The site on YjbR protein from Asticcacaulis posed a problem of mixed chemistry. It consisted mostly of loops, with flexible, positively charged arginines and lysines around a short stretch of aromatic side chains and exposed backbone. A binder had to fit that stretch while compensating for any water it displaced from the polar groups nearby.

The target sequence was: MVDSALVHELVAVLPGAINDSTPERLIFSVRGRGFAWTFMQRDTPKQKRWPNRDVLAVSCPLDHKELLIEAAPDIFFDDAHYRGYPAVLVRLPAISADELANLLARAHAMQLNKPLKPKRPRQ

The starting design, a 91-residue minibinder, was: MEREKLERLLEEFEDYVENGFKSEEEAEEFAKRLFKAFVAAKLTKEEFLEINAEMYDEFLESEVSPENEDLVEKVLNFVFDKMEEYFKKNQ

Predicted complex (target, then binder):
Amino acid sequence: MVDSALVHELVAVLPGAINDSTPERLIFSVRGRGFAWTFMQRDTPKQKRWPNRDVLAVSCPLDHKELLIEAAPDIFFDDAHYRGYPAVLVRLPAISADELANLLARAHAMQLNKPLKPKRPRQ
Amino acid sequence: MEREKLERLLEEFEDYVENGFKSEEEAEEFAKRLFKAFVAAKLTKEEFLEINAEMYDEFLESEVSPENEDLVEKVLNFVFDKMEEYFKKNQ
């Protein structure tokens, strides 16, 4: 079973990763871009979101997210909060350490290698 | 220039995230305006997805009131769904 300590270990080997986690929330970034963080869950309308320690949001291209959810819905899922966002929700109790390591490495690489935004010309 | 108009609407989006929509009708009207501005800017799919991710980043990183959260989410999801339809038909 993957817990927060294991997630910290898996991220610690990723070059340039910044850990801004609190005791309640995992927060990891690289080059100022978040690649993994604790899902802030809402169960009913207007409820204040709460940190669900069993669910990690991990950066993921939208087409890959769709494939992961289709292939393993007991591990990977989505939420309306993230519908068009390039991140997949991961059930930590269901994923293996090896699979999570690969996913985190891909998320880190995605954010590390993301091209710089083109300059917007002044109009 | 159409991209300048889009930029102004993106600034309005930021304001709505921070200060809230007055009603569901206002959010729906804004969503339609934003969708039209994206189309008019003639963005590539890659350019749209980058801007779309930035809008979600603003939303996800902000302390949005529970009342406004559902409205902002509706705006984002509407625009994303409509732009997917647009790219399927026009690219």

All structures and binding effects described here came from computation rather than measurement. Each step made one or more replacements in the binder and was compared with the parent sequence, meaning the best design up to that point.

The first step, glutamate 11 to asparagine, was computed to be neutral. Neither side chain made steady contact with the target from this spot in the binder's helix 1, so there was apparently little to gain or lose. The starting design remained the parent sequence.

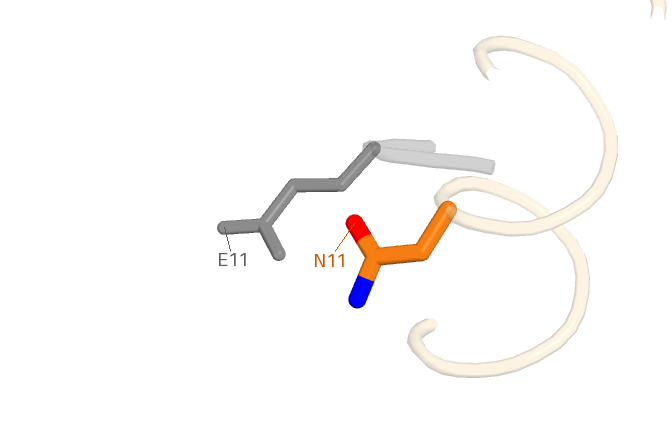
Glutamate 11 to asparagine, with no target residue close enough to draw; close-ups show the old side chain in gray, the new one in orange and target residues in blue. Throughout, dashed lines are the polar contacts of just the one model drawn; the text counts only contacts that most of the models share.

Tyrosine 56 to threonine in helix 3, together with phenylalanine 80 to leucine in helix 4, also came out neutral in the computation. Tyr56 had hydrogen-bonded to the backbone of target Gly84 and rested against that residue and Tyr85, whereas threonine reached only Tyr85. Leu80 touched target Arg83 in place of Leu62 and Gly84. New packing by binder Leu49 and Ala53 may have offset the losses, but the pair was not kept.

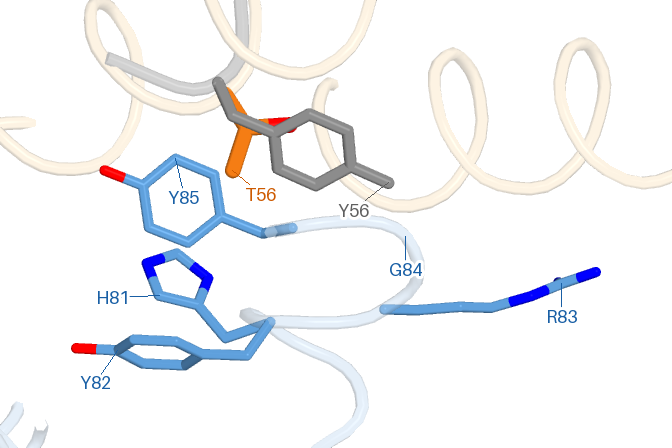
Tyrosine 56 to threonine, beside target His81 through Tyr85.

Changing glutamate 54 to glutamine made no appreciable computed difference and was set aside. The glutamate, in helix 3, had formed salt bridges with target Lys117 and Arg120, while the uncharged amide only grazed Pro118, Lys119 and Arg120. Those bridges were perhaps worth little, as is common for ion pairs exposed to water.

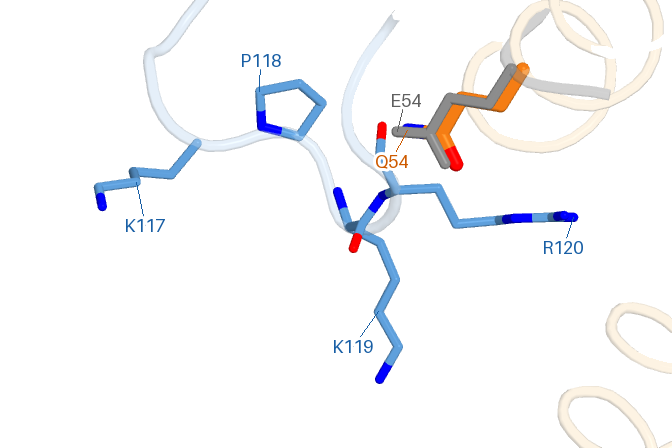
Glutamate 54 to glutamine, beside target Lys117, Pro118, Lys119 and Arg120.

The combination of leucine 10 to asparagine and phenylalanine 80 to methionine was computed to be unfavorable. Position 10 lost its faint contact with target Arg120, and Met80 lay against target Arg83 and Gly84 without reaching Leu62. Binder Glu54 also let go of target Lys117. Asparagine is a poor helix former and may have unsettled helix 1, though either replacement could have been responsible, and both were dropped.

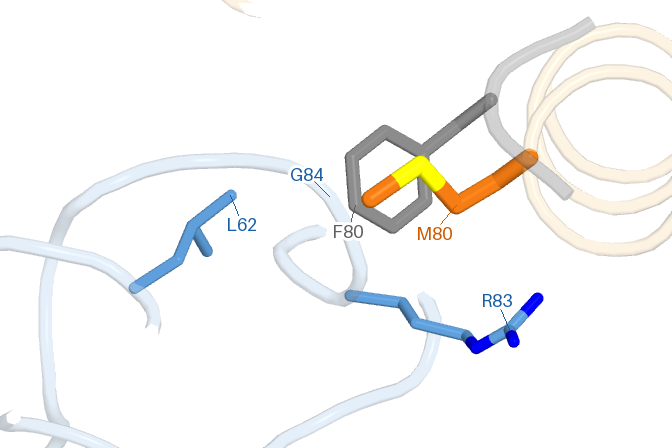
Phenylalanine 80 to methionine, beside target Leu62, Arg83 and Gly84.

Asparagine 52 to histidine, in helix 3, likewise had an unfavorable computed effect. The amide had hydrogen-bonded to the backbone of target Gly84, but the ring merely rested there, and binder Tyr56 moved its own hydrogen bond from Gly84 to the backbone of target His81 and Arg83. Glycine leaves its backbone accessible, and a compact amide probably matched that geometry better. Asn52 stayed.

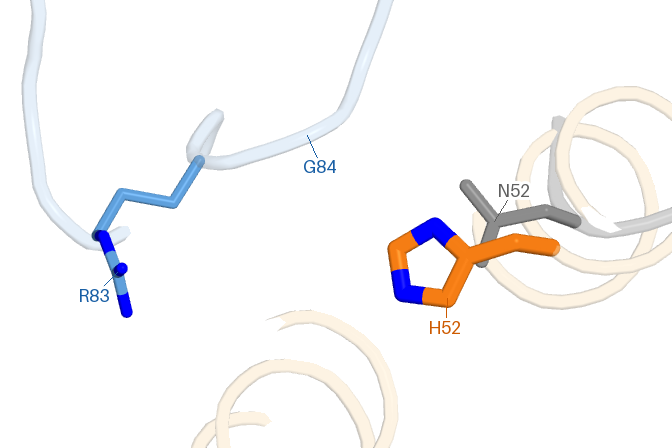
Asparagine 52 to histidine, beside target Arg83 and Gly84.

Next, glutamate 69 to valine was computed to be unfavorable. From helix 4, Glu69 had made salt bridges with target Arg42 and Arg49 and touched His81. The short, nonpolar valine only brushed Arg42 and His81, the binder shifted on the target, and binder Asp70 lost its bridge to Arg42. This suggested that the carboxylate helped to position the binder, and it was retained.

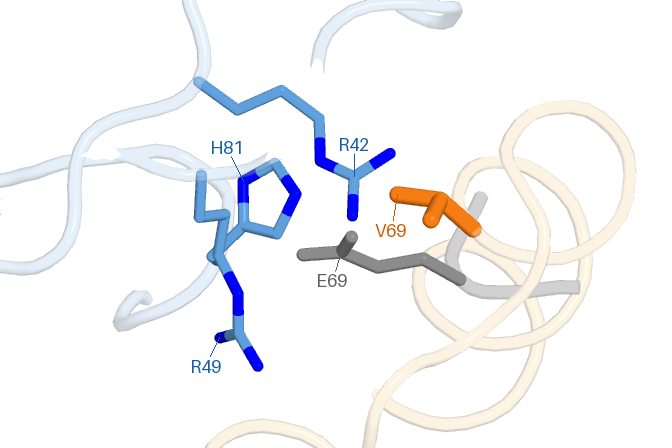
Glutamate 69 to valine, beside target Arg42, Arg49 and His81.

For glutamate 54 to asparagine, the computed effect was neutral. The shorter amide gave up the bridges to target Lys117 and Arg120 and hardly reached Lys117. As with glutamine, the charge seemed dispensable, and the parent sequence was unchanged.

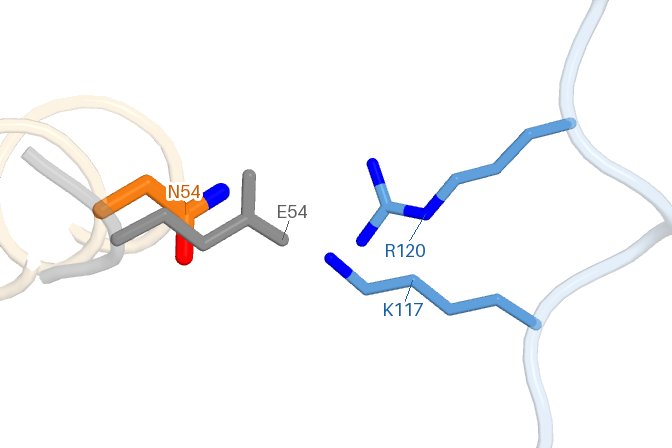
Glutamate 54 to asparagine, beside target Lys117 and Arg120.

Leucine 60 to phenylalanine, in helix 3, was computed to be favorable. Both side chains sat against target His81, Tyr82 and Tyr85, so the likely difference was the quality of the fit: a broad ring can cover more of an aromatic cluster and meet its rings by edge or face. Binder Glu50 also gained packing on target Lys117, and binder Glu84 a bridge to target Arg83. This design became the parent sequence.

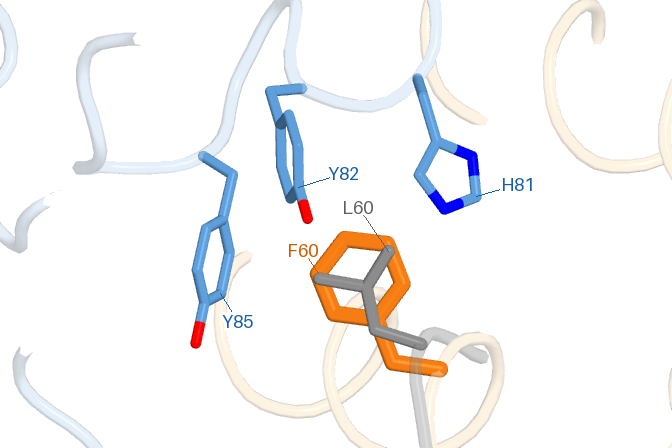
Leucine 60 to phenylalanine, beside target His81, Tyr82 and Tyr85.

Pairing glutamate 50 to tyrosine with aspartate 70 to methionine produced no clear computed change. Tyr50, in helix 3, traded a salt bridge with target Lys117 for packing along Lys114, Lys117 and Pro118 and a hydrogen bond to the Leu116 backbone. Met70, in helix 4, still touched target Pro45 but could not pair with Arg42. Added surface may have balanced lost charge, and neither replacement was adopted.

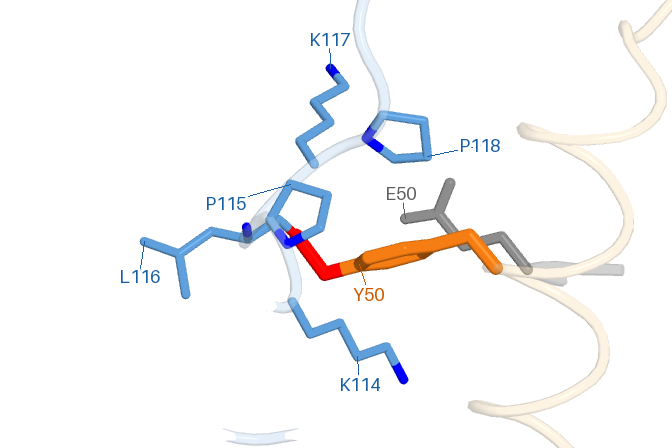
Glutamate 50 to tyrosine, beside target Lys114 through Pro118.

Glutamate 11 to asparagine, now on the Phe60 parent sequence, was again computed to be neutral. The glutamate had only skimmed target Arg120 and the asparagine found no steady partner, so it was not kept.

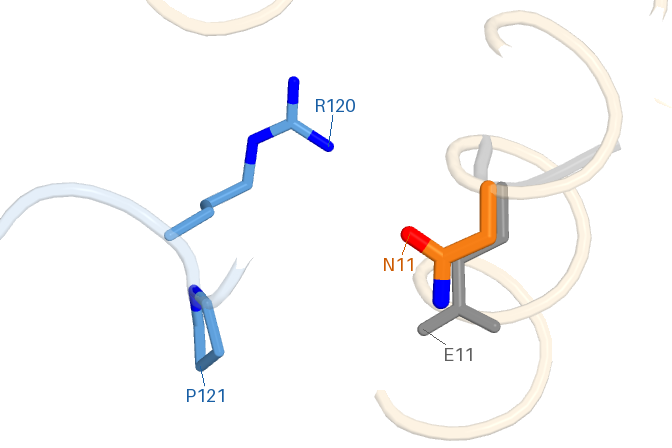
Glutamate 11 to asparagine, beside target Arg120 and Pro121.

The computed result was also neutral for glutamate 14 to aspartate with lysine 89 to alanine. In helix 1, the shorter acid preserved the salt bridge to target Arg120, while position 89 in helix 4 had no steady target contact either way. The parent sequence stood.

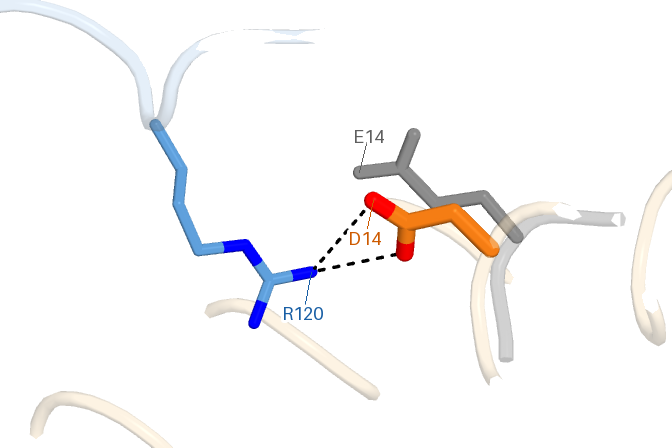
Glutamate 14 to aspartate, beside target Arg120.

Glutamate 61 to leucine, in helix 3, was computed to be unfavorable and was discarded. Neither residue touched the target steadily, so direct contacts did not explain the result. Elsewhere, binder Glu50 lost its packing on target Lys117 and binder Glu84 its bridge to target Arg83. Removing negative charge near a basic surface might have contributed.

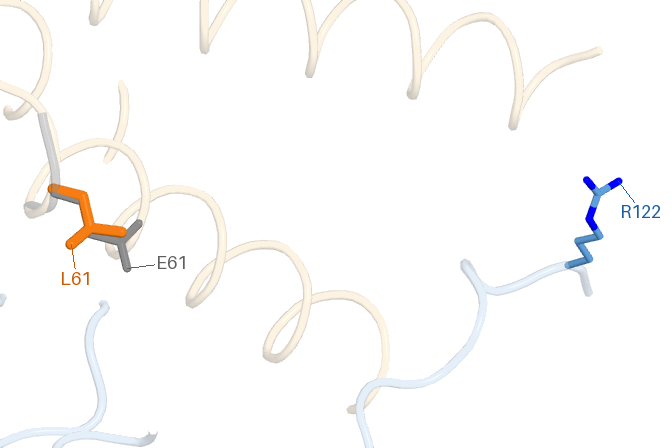
Glutamate 61 to leucine, near target Arg122.

Two helix 3 replacements, leucine 49 to glutamate and glutamate 58 to phenylalanine, were together computed to be favorable. Glu49 settled against target Leu62, which leucine had scarcely reached, presumably using the hydrocarbon part of its side chain. Position 58 made no steady target contact before or after. The credit could not be divided, and both entered the parent sequence.

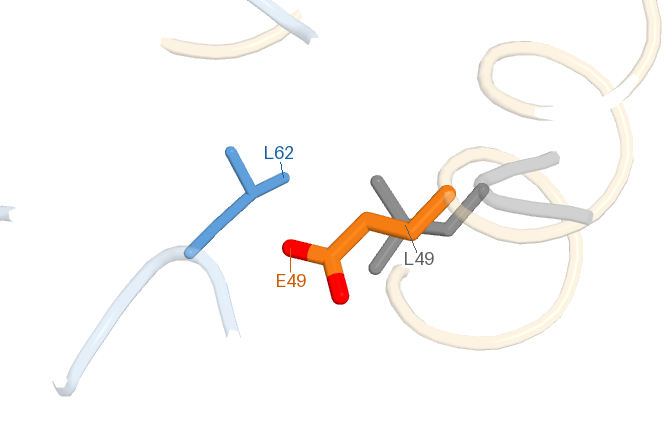
Leucine 49 to glutamate, beside target Leu62.

With glutamate 69 to arginine, the computed effect was strongly unfavorable. The binder no longer had a reliably predicted placement, so no new contacts could be assigned. The glutamate had bridged target Arg42 and Arg49, and a positive charge there would be expected to repel both. That fitted the milder penalty for uncharged valine, and Glu69 remained.

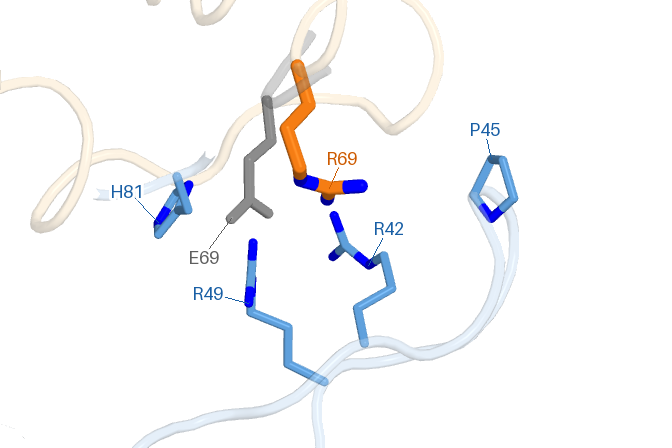
Glutamate 69 to arginine, beside target Arg42, Pro45, Arg49 and His81.

Glutamate 11 to asparagine combined with aspartate 57 to glutamate was computed to be favorable. Asn11 now hydrogen-bonded to target Arg120. In helix 3, Glu57 kept the aspartate's hydrogen bond to target Tyr85 and added packing against it, as did binder Ala53. The earlier neutral results for Asn11 hinted that the longer acid mattered more, but those came from other parent sequences and Glu57 was never tried alone. Both were carried forward.

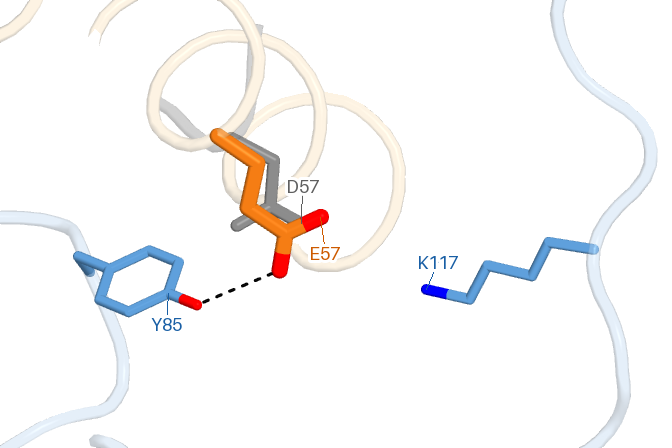
Aspartate 57 to glutamate, beside target Tyr85 and Lys117.

The computation was unfavorable for glutamate 49 to aspartate with aspartate 81 to glycine. The shortened residue 49 no longer reached target Leu62, and Gly81 gave up a salt bridge to target Arg83. Glycine may also have loosened helix 4. Any of these could have contributed, and the pair was rejected.

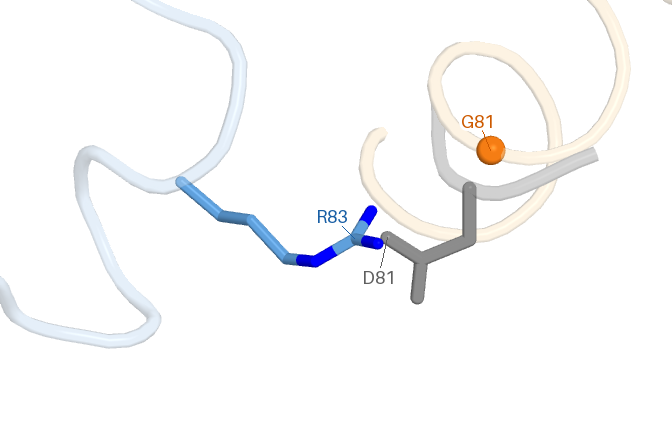
Aspartate 81 to glycine, beside target Arg83.

Tyrosine 56 to histidine was computed to be favorable and gave a new parent sequence. The smaller ring still lay against target Tyr85, but its backbone hydrogen bond went to Arg83 instead of Gly84. Histidine plausibly placed a polar group at a better distance from this loop. Threonine, in its earlier neutral pairing, had offered the Tyr85 contact without such a bond.

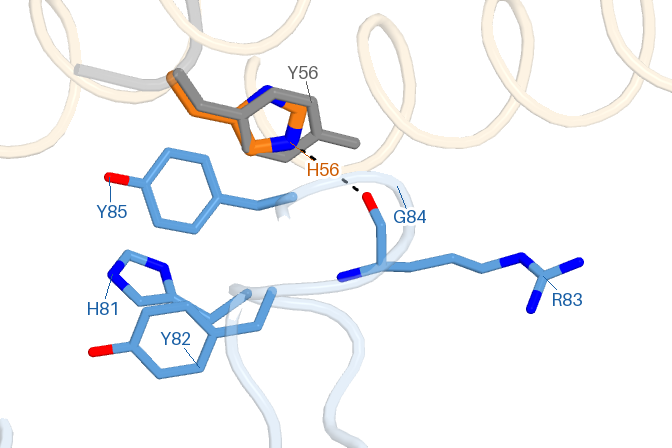
Tyrosine 56 to histidine, beside target His81 through Tyr85.

Alanine 53 to isoleucine with phenylalanine 80 to glutamate was computed to be strongly unfavorable, leaving no dependable model of the complex. Ala53, in helix 3, had sat against target Tyr85, where a branched side chain might not fit. Phe80 had covered target Arg83 and Gly84, where a carboxylate might be costly to bury despite the nearby arginine. The effects could not be separated, and neither replacement was kept.

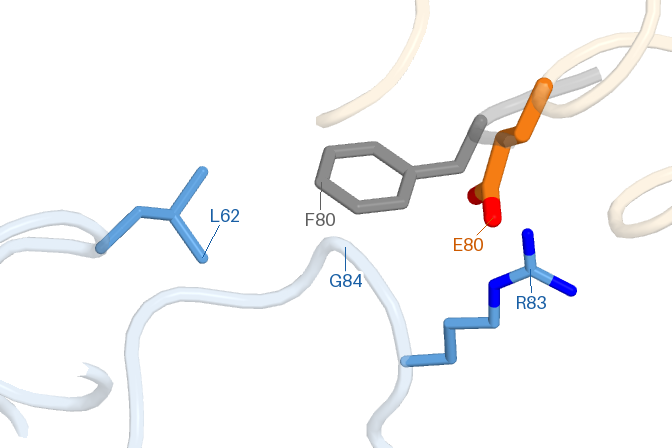
Phenylalanine 80 to glutamate, beside target Leu62, Arg83 and Gly84.

The best design overall carried Asn11, Glu49, His56, Glu57, Phe58 and Phe60. It was computed to be far more favorable than the start, with a confidently predicted interface.

Its sequence was: MEREKLERLLNEFEDYVENGFKSEEEAEEFAKRLFKAFVAAKLTKEEFEEINAEMHEFFFESEVSPENEDLVEKVLNFVFDKMEEYFKKNQ

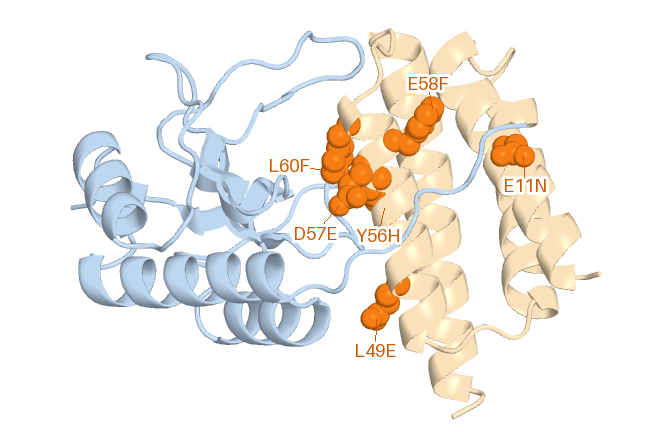
The whole final complex, with the target in pale blue, the binder in pale orange and side chains that differ from the start as orange spheres.

Taken together, the predictions favored a close fit to the target loop from His81 to Tyr85. The best single-replacement evidence supported an aromatic ring at binder position 60 against the target's aromatic cluster, and compact hydrogen-bonding side chains, Asn52 and His56, facing its backbone. Paired steps gave weaker support to glutamate at binder positions 49 and 57, a small residue at 53, a hydrophobic one at 80 and an acid at 81.

Around that core, the predictions favored negative charge, above all binder Glu69 against target Arg42 and Arg49. The acids of helix 1 also paired with target Arg120 and Arg122 in the final model, although binder Glu54 showed that not every salt bridge counted. The clearest things to avoid were neutralizing or reversing the charge at binder position 69 and replacing the amide at 52 with a ring. The computed results also argued against leucine at 61 and against combining bulk at 53 with charge at 80.